# A minibinder against the Tol-Pal system-associated acyl-CoA thioesterase

The target, a thioesterase from Pseudomonadota: MAHEFPVRVYYEDTDLAGIVYYANYLKFIERGRTEWVRELGIDQGALRRDAGIVFAVRAVEADYLRSAKFDDELIVRTALESETGARITVLQSVWRGEEKLFEARVVLVCMNEEGSAARLPADIRAKFSPALH

The starting binder, 94 residues long: GSLKISTKGDPRKEGNDTIYEIEAELILRKDGKEYVFEMKADIVAGVDERAQVQAAVAAGIKKMKKKPSADDAAFIFNQMTEPVLAFLKQILSQ

Predicted complex (target, then binder):
């Protein structure tokens, strides 16, 4: 089941013609991922404090299909594609009604405080299992 | 258009510096033309990342096989700089 996060486009998100900058799609989907992870029951602040682990973006592959513009009401959809204990792949898309404007495949890795790859604790990894359904 | 941005492996440590090796590709269709832009850059964390990214994007534009018009080059420069910076923020926000 895909997570949905609503976003309204404001002028701060757009160029002078009212068209959303490419970079802001990445910011919209990052907000969507943050709320998705929260809904799974993962407290990222606690994970950092207690286990010294953070999620970092390793790769983004994005397609910009149609422009969003000032005052558009958008939905960011987020779904887990896979999880391997060391990396998480997410599929995300941005919609205006039934029009898909943007889609991305985002690879996240767990990193420790030294900046090296780390593995997800078992209890955190278990929280992703329901998202695969 | 389509955009790919990734790090090439884990960050490198050199003294007190952390270096992120970034690869990016943009495929842009504009006014009936298709441009392929590629860049590779070593970005030193905490050292004017905007200037480093801008320099890398400019260098990538100069290396394009099909030379863009001045207007298209400016479009690529402006449209690539901020997504790369946004990507860096998502790996530097620790």
């Amino acid at each position: 089941m895909a997570h949905e996060f609503p976003v309204r486009v404001y002028y701060e998100d757009t160029d002078l013609a009212g068209i959303v900058y490419y970079a802001n799609y990445l910011k919209f989907i990052e907000r969507g991922r943050t709320e998705w992870v929260r809904e799974l029951g993962i407290d990222q602040g606690a994970l950092r404090r207690d286990a010294g682990i953070v999620f970092a973006v390793r790769a983004v592959e994005a397609d910009y299909l149609r422009s969003a513009k000032f005052d558009d009401e958008l939905i960011v959809r987020t779904a887990l594609e896979s999880e391997t204990g060391a990396r998480i792949t997410v599929l995300q898309s941005v919609w205006r009604g039934e029009e898909k404007l943007f889609e991305a495949r985002v690879v996240l890795v767990c990193m420790n405080e030294e900046g090296s790859a780390a593995r997800l604790p078992a209890d955190i990894r278990a929280k992703f299992s329901p998202a695969l359904h | 258009g389509s955009l790919k941005i990734s790090t090439k492996g884990d960050p490198r440590k050199e003294g007190n510096d952390t270096i992120y090796e970034i690869e990016a590709e943009l495929i842009l269709r504009k006014d009936g033309k298709e441009y392929v832009f590629e860049m590779k850059a070593d970005i030193v964390a905490g050292v004017d990342e905007r200037a480093q990214v801008q320099a890398a994007v400019a260098a990538g534009i100069k290396k394009m096989k099909k030379k863009p018009s001045a207007d298209d080059a400016a479009f690529i420069f402006n449209q690539m700089t901020e997504p790369v910076l946004a990507f860096l923020k998502q790996i530097l926000s620790q």

The site has two adjoining parts. One is a target strand running from Val54 to Tyr64, with which the binder's first strand pairs through backbone hydrogen bonds. The other is a helical face carrying the target's Tyr22, Ala23, Leu26, Lys27, Glu30 and Arg33. The binder's second helix lies along this face and rests its Phe87 on the target strand.

All structures here are computed, and each outcome is a model's judgment of the interface, not a measurement. Every trial applies one or more swaps to the working design, the best variant so far, and is compared with it.

## The second helix and the tail

Trial 1 makes A86V, and predicted binding is stronger. In the binder's second helix, Ala86 only grazes the target's Ala23 and Lys27, whereas valine sits against Leu26 and Lys27. Its extra methyl groups probably fill space between the helices. Binder Gln90 also gains a backbone hydrogen bond with target Val57, while binder Pro83 and Gln94 come away from target Tyr22 and Val54, respectively. Val86 is carried forward.

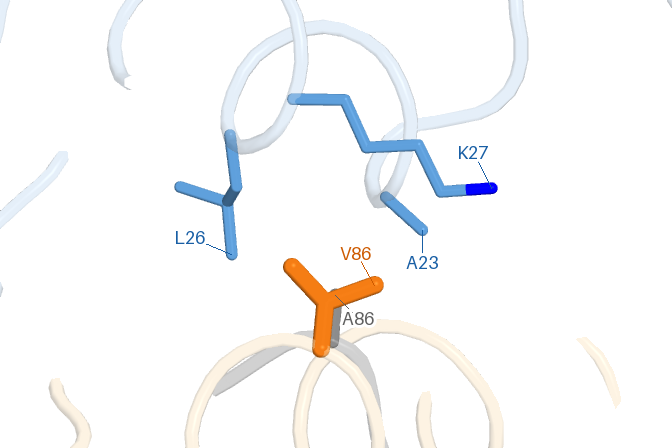
A86V beside target Ala23, Leu26 and Lys27, with the old side chain gray, the new one orange and target residues blue. The close-ups each come from a single predicted structure, whose polar contacts are dashed; only those that persist from model to model count as bonds in the text.

In trial 2, S93V leaves predicted binding about the same. Ser93, in the binder's tail, only skims the target's Phe55 and Ala56, and valine finds no lasting contact. The added nonpolar surface apparently has nothing to cover, and serine stays.

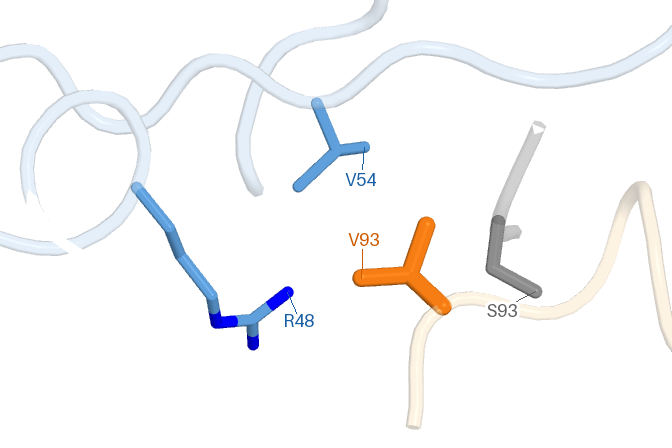
S93V near target Arg48 and Val54, with the old binder superposed on the new pose.

Trial 3, Q94S, scores level with the working design. The binder's terminal glutamine leans on target Gln44, while the shorter serine hydrogen-bonds to the backbone of target Phe55. At a chain end, which is often mobile, one modest contact may be worth about as much as another. The swap is not kept.

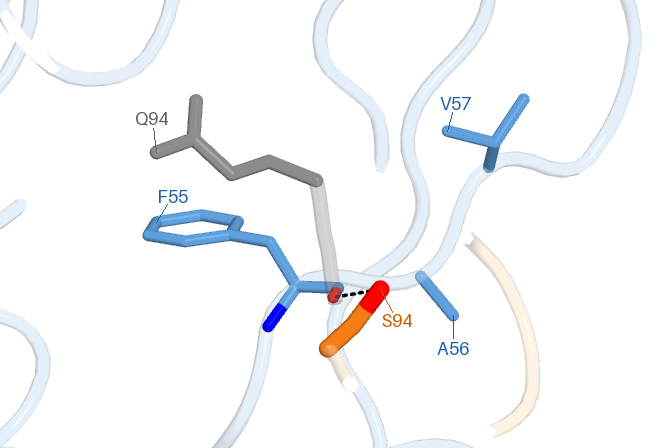
Q94S by target Phe55, Ala56 and Val57, with the old binder superposed on the new pose.

With P83I in trial 4, predicted binding is much stronger. Pro83, in the binder's second helix, rests on target Ala23, and isoleucine covers both Ala23 and Tyr22. Binder Phe75 and Gln79 also close on that tyrosine, Gln79 hydrogen-bonding to its backbone, although some contacts with the target strand lapse. Isoleucine supplies a larger hydrophobic side chain and the backbone NH that proline lacks, so better packing and a more regular helix may both contribute. Ile83 joins the working design.

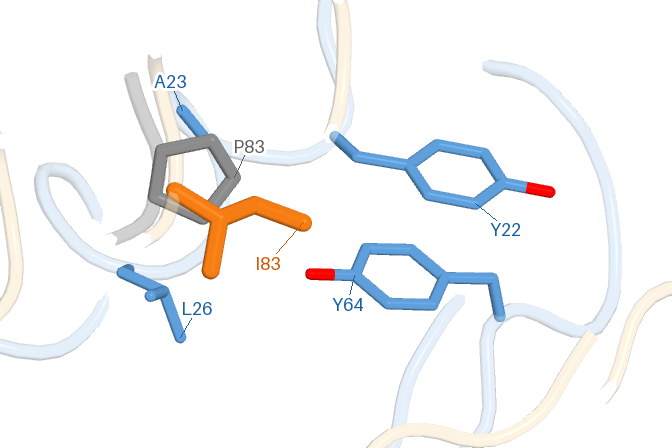
P83I among target Tyr22, Ala23, Leu26 and Tyr64.

## The two ends of the interface

Trial 5 combines G1M/Q90W, and the pair is computed to be unfavorable. At the start of the binder's first strand, methionine keeps glycine's backbone bond with target Tyr64 and adds packing against Tyr22 and Tyr64. In the second helix, Gln90 hydrogen-bonds to the backbones of target Leu26 and Val57. Tryptophan gives up those bonds and spreads over Leu26, Ile29, Glu30, Val57 and Val60. The ring may be too bulky here, but either swap could be responsible, and both are dropped.

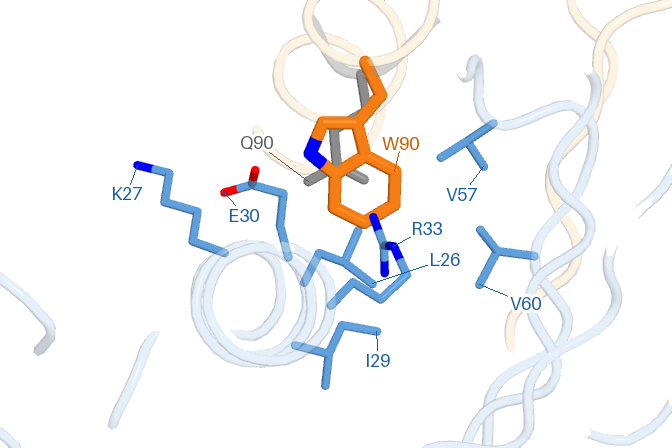
Q90W amid target Leu26, Ile29, Glu30, Arg33, Val57 and Val60.

Trial 6, I91A/S93G, scores above the working design. Binder Ile91, late in the second helix, lies against target Val57, and Ser93 in the tail against target Val54. Their smaller replacements only brush that region, so the contacts do not explain the gain. Alanine's preference for helices or glycine's flexibility might let this end settle more easily, though neither swap is tested alone. Both are carried forward.

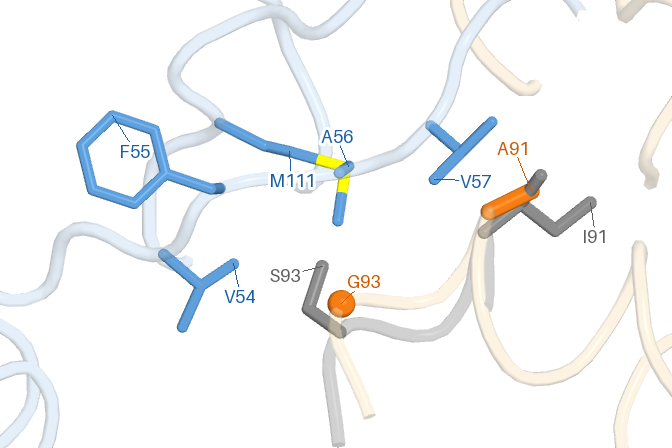
I91A/S93G alongside target Val54, Phe55, Ala56, Val57 and Met111.

## The paired strands and the rim around target Tyr22

For L3V/K63E in trial 7, the prediction hardly moves. Valine at binder position 3 preserves leucine's backbone bond with target Ala62 and its contact with Tyr64. Position 63, in the binder's first helix, makes no persistent contact as lysine or glutamate, so the charge reversal says little about the site. Neither swap is retained.

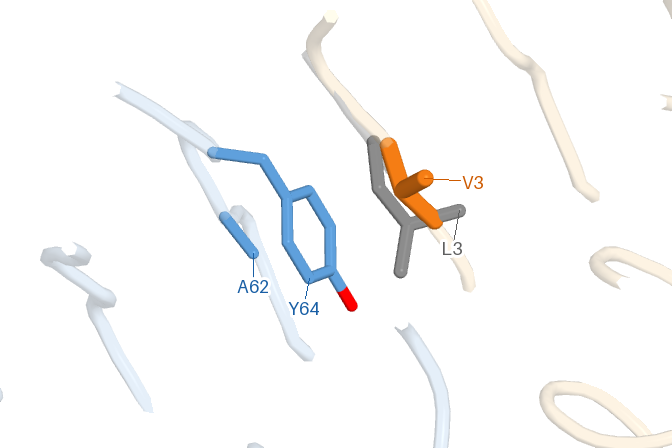
L3V next to target Ala62 and Tyr64.

Trial 8 makes L26G, which is computed to be neutral. The binder's own Leu26, in its third strand, just reaches target Tyr22, and glycine loses even that. Such a marginal contact seems dispensable, although an interface comparison says little about what glycine would cost the binder's fold. Leucine remains.

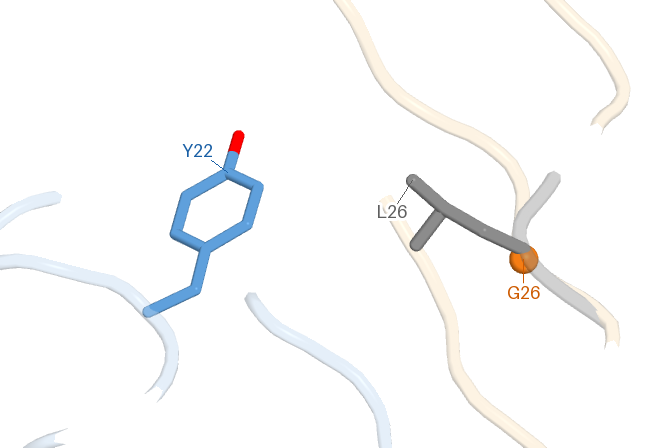
The binder's L26G swap near target Tyr22.

S6D, in trial 9, is expected neither to help nor to hurt. Serine and aspartate at this position in the binder's first strand both sit against target Ala59. The new carboxylate picks up no charged partner, and the working design is unchanged.

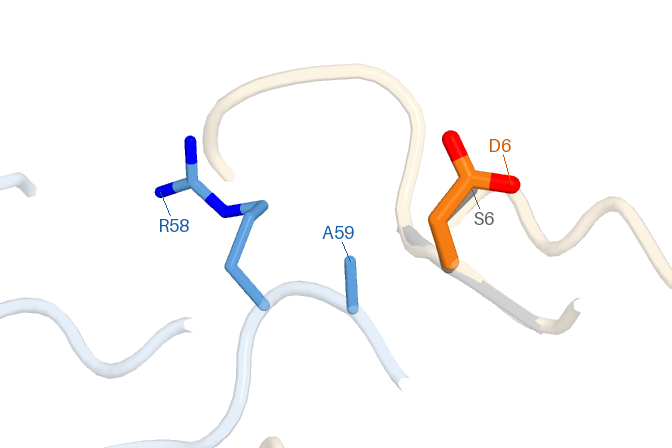
S6D opposite target Arg58 and Ala59.

Trial 10 brings Q79V, with little change in predicted binding. In the binder's second helix, Gln79 both touches target Tyr22 and hydrogen-bonds to its backbone. Valine keeps only the packing, and binder Ile83 slips off the tyrosine. Neither that bond nor the direct contact from Ile83 appears essential, then. Gln79 stays.

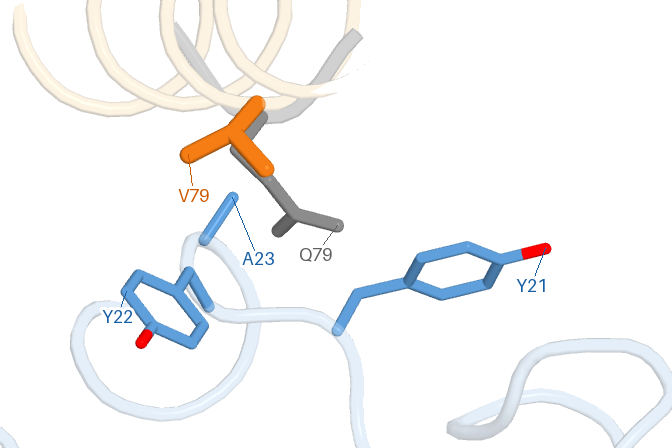
Q79V beside target Tyr21, Tyr22 and Ala23.

## Around target Val57 and Arg58

In trial 11, Q90I/L92S scores on a par with the working design. Binder Gln90 hydrogen-bonds to the target's Arg33 and Leu26 backbone and lies against Glu30. Isoleucine gives these up but retains the packing and backbone bond with target Val57. Binder position 92 scarcely meets target Met111 as either leucine or serine. The glutamine's polar network may matter less than its appearance suggests. The pair is set aside.

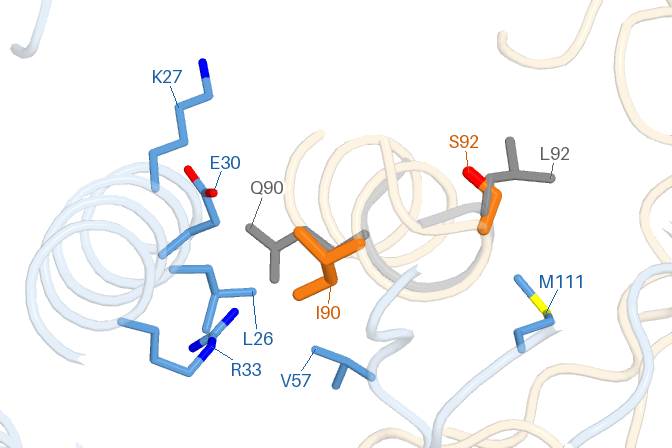
Q90I/L92S with target Leu26, Glu30, Arg33, Val57 and Met111.

Predicted binding holds steady with T7M in trial 12. Binder Thr7 pairs with the backbone of target Arg58 and makes a further hydrogen bond to that residue. Methionine keeps the pairing and replaces the other bond with packing, plausibly an even trade, since arginine has a nonpolar stem as well as a charged tip. Threonine is retained.

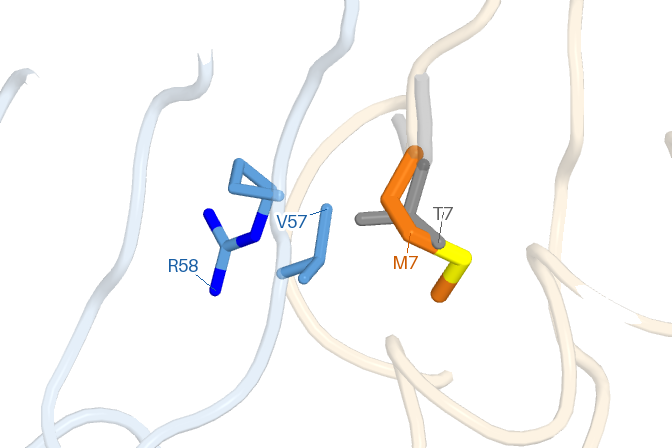
T7M across from target Val57 and Arg58.

Trial 13, Q90G, makes no appreciable difference to the prediction. Removing the binder's side chain removes its contacts with target Leu26, Glu30 and Arg33, leaving the backbone bond with Val57. Glutamine, isoleucine and glycine all make that bond, while tryptophan does not. This suggests that the backbone matters more here than the side chain, though tryptophan is seen only together with G1M. Gln90 stays in place.

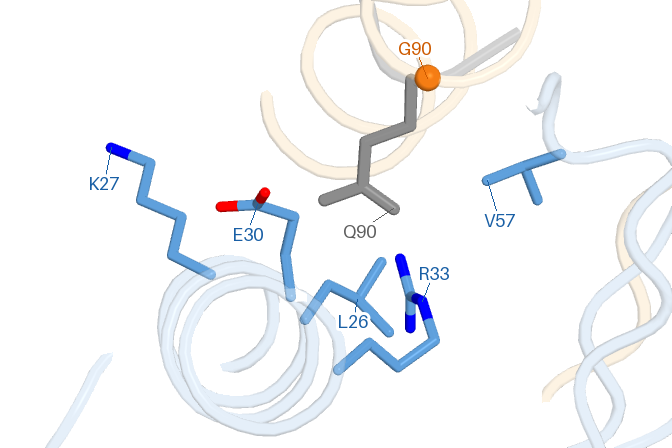
Q90G facing target Leu26, Lys27, Glu30, Arg33 and Val57.

## The corner at target Tyr64 and the interface margins

Trial 14 pairs L3Y/V86Y, and predicted binding is weaker. Tyrosine at binder position 3 keeps leucine's contacts, adds packing against target Leu26 and Ala62, and hydrogen-bonds to Tyr64. At binder position 86, tyrosine meets target Leu26 and Lys27, as valine does. Meanwhile, binder Gln90 loses its hold on target Leu26 and Glu30. Two large rings converging on the same leucine may crowd the interface, but their effects cannot be separated. Both swaps are discarded.

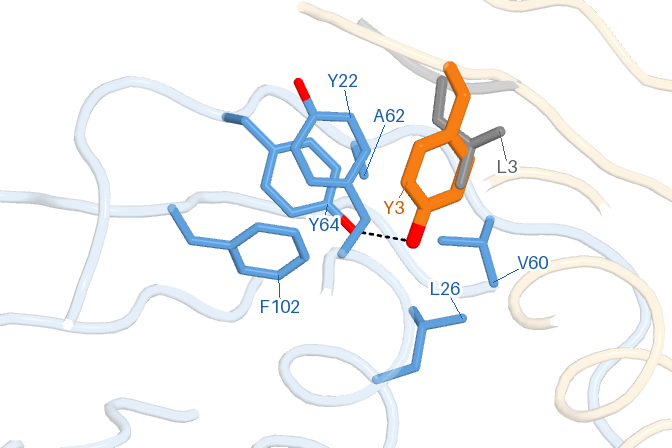
L3Y among target Tyr22, Leu26, Val60, Ala62, Tyr64 and Phe102.

K4V in trial 15 is computed to have little effect. Binder Lys4 makes only glancing contact with target Val60 and Glu61, while valine settles against Glu61. Valine generally suits a strand, but resting on an acidic side chain probably offers little hydrophobic benefit. Lysine is kept.

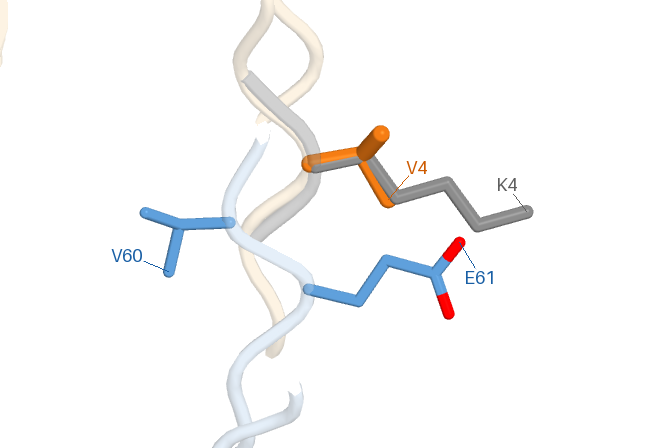
K4V next to target Val60 and Glu61.

Trial 16 takes L3V alone, and it scores about even with the working design. As in trial 7, the backbone bond with target Ala62 and the contact with Tyr64 survive. Binder Lys4 again gains contact with target Glu61 as binder Ile5 loses its packing against target Val60. The smaller side chain seems sufficient but brings no advantage, so Leu3 remains.

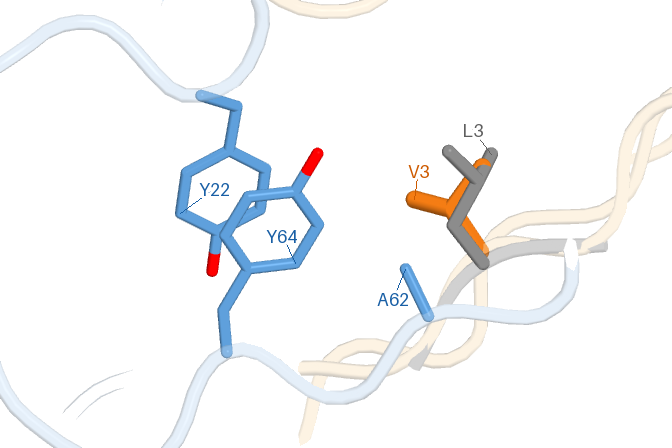
L3V with target Tyr22, Ala62 and Tyr64.

In trial 17, L92W leaves predicted binding where it is. At the end of the binder's second helix, leucine just brushes target Met111, and tryptophan is equally loose against target Val54. Even a large ring apparently finds no pocket from here, and it is not adopted.

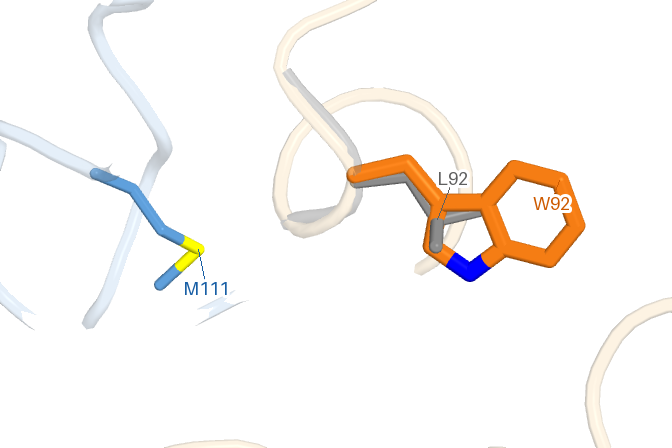
L92W near target Met111.

Trial 18 makes G1S, and the computed result is essentially a tie. Serine preserves the binder's backbone bond with target Tyr64 and adds packing and a hydrogen bond to Tyr22. Elsewhere, binder Lys13 bonds to the backbone of target Glu114. Polar contacts at the margins compete with water, which may be why they add so little. Glycine stays.

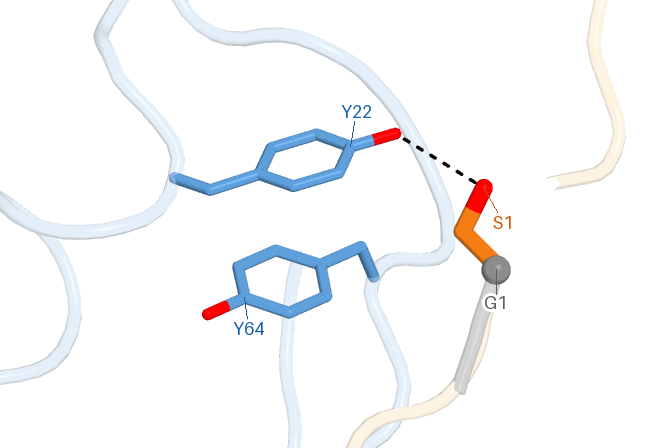
G1S beside target Tyr22 and Tyr64.

## The whole interface

The best design is the one from trial 6, which carries P83I/A86V/I91A/S93G. Its predicted binding is much stronger than that of the start, and its interface is modelled with confidence.

Its sequence: GSLKISTKGDPRKEGNDTIYEIEAELILRKDGKEYVFEMKADIVAGVDERAQVQAAVAAGIKKMKKKPSADDAAFIFNQMTEIVLVFLKQALGQ

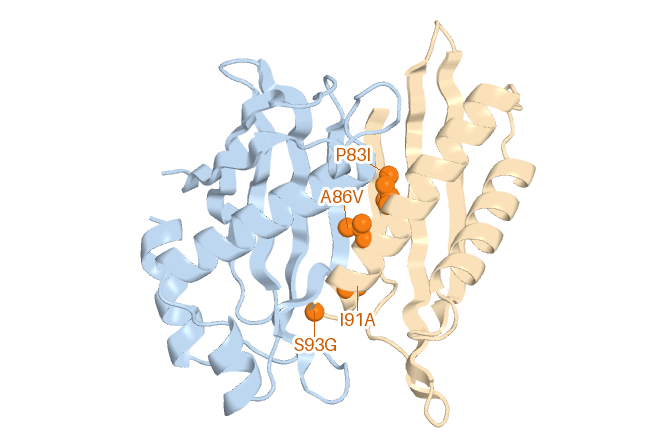
The whole complex, with the target pale blue, the binder pale orange and the side chains that differ from the start as orange spheres.

The predictions favor a binder that pairs with the target strand and lays a helix against the neighboring helical face. Binder positions 1, 3, 5 and 7 make the backbone bonds to target Tyr64, Ala62, Val60 and Arg58, and the side chains tried along this strand are mostly tolerated. Just beyond it, binder Asp10 forms a salt bridge with target Arg58, while on the helix Phe87 covers target Val57, Arg58 and Val60. Neither binder residue is varied, so their importance is inferred from the structure alone.

The clearest preferences are for medium-sized hydrophobic side chains on the binder's helix: isoleucine over proline at 83, by target Tyr22 and Ala23, and valine over alanine at 86, by target Leu26 and Lys27. Position 90 accepts glutamine, isoleucine or glycine, each keeping the backbone bond to target Val57, and small residues are favored as a pair at 91 and 93.

The combinations to avoid are the bulky ones, methionine at 1 with tryptophan at 90, and tyrosines at both 3 and 86. Each reaches more of the target's surface, yet each is predicted to weaken binding.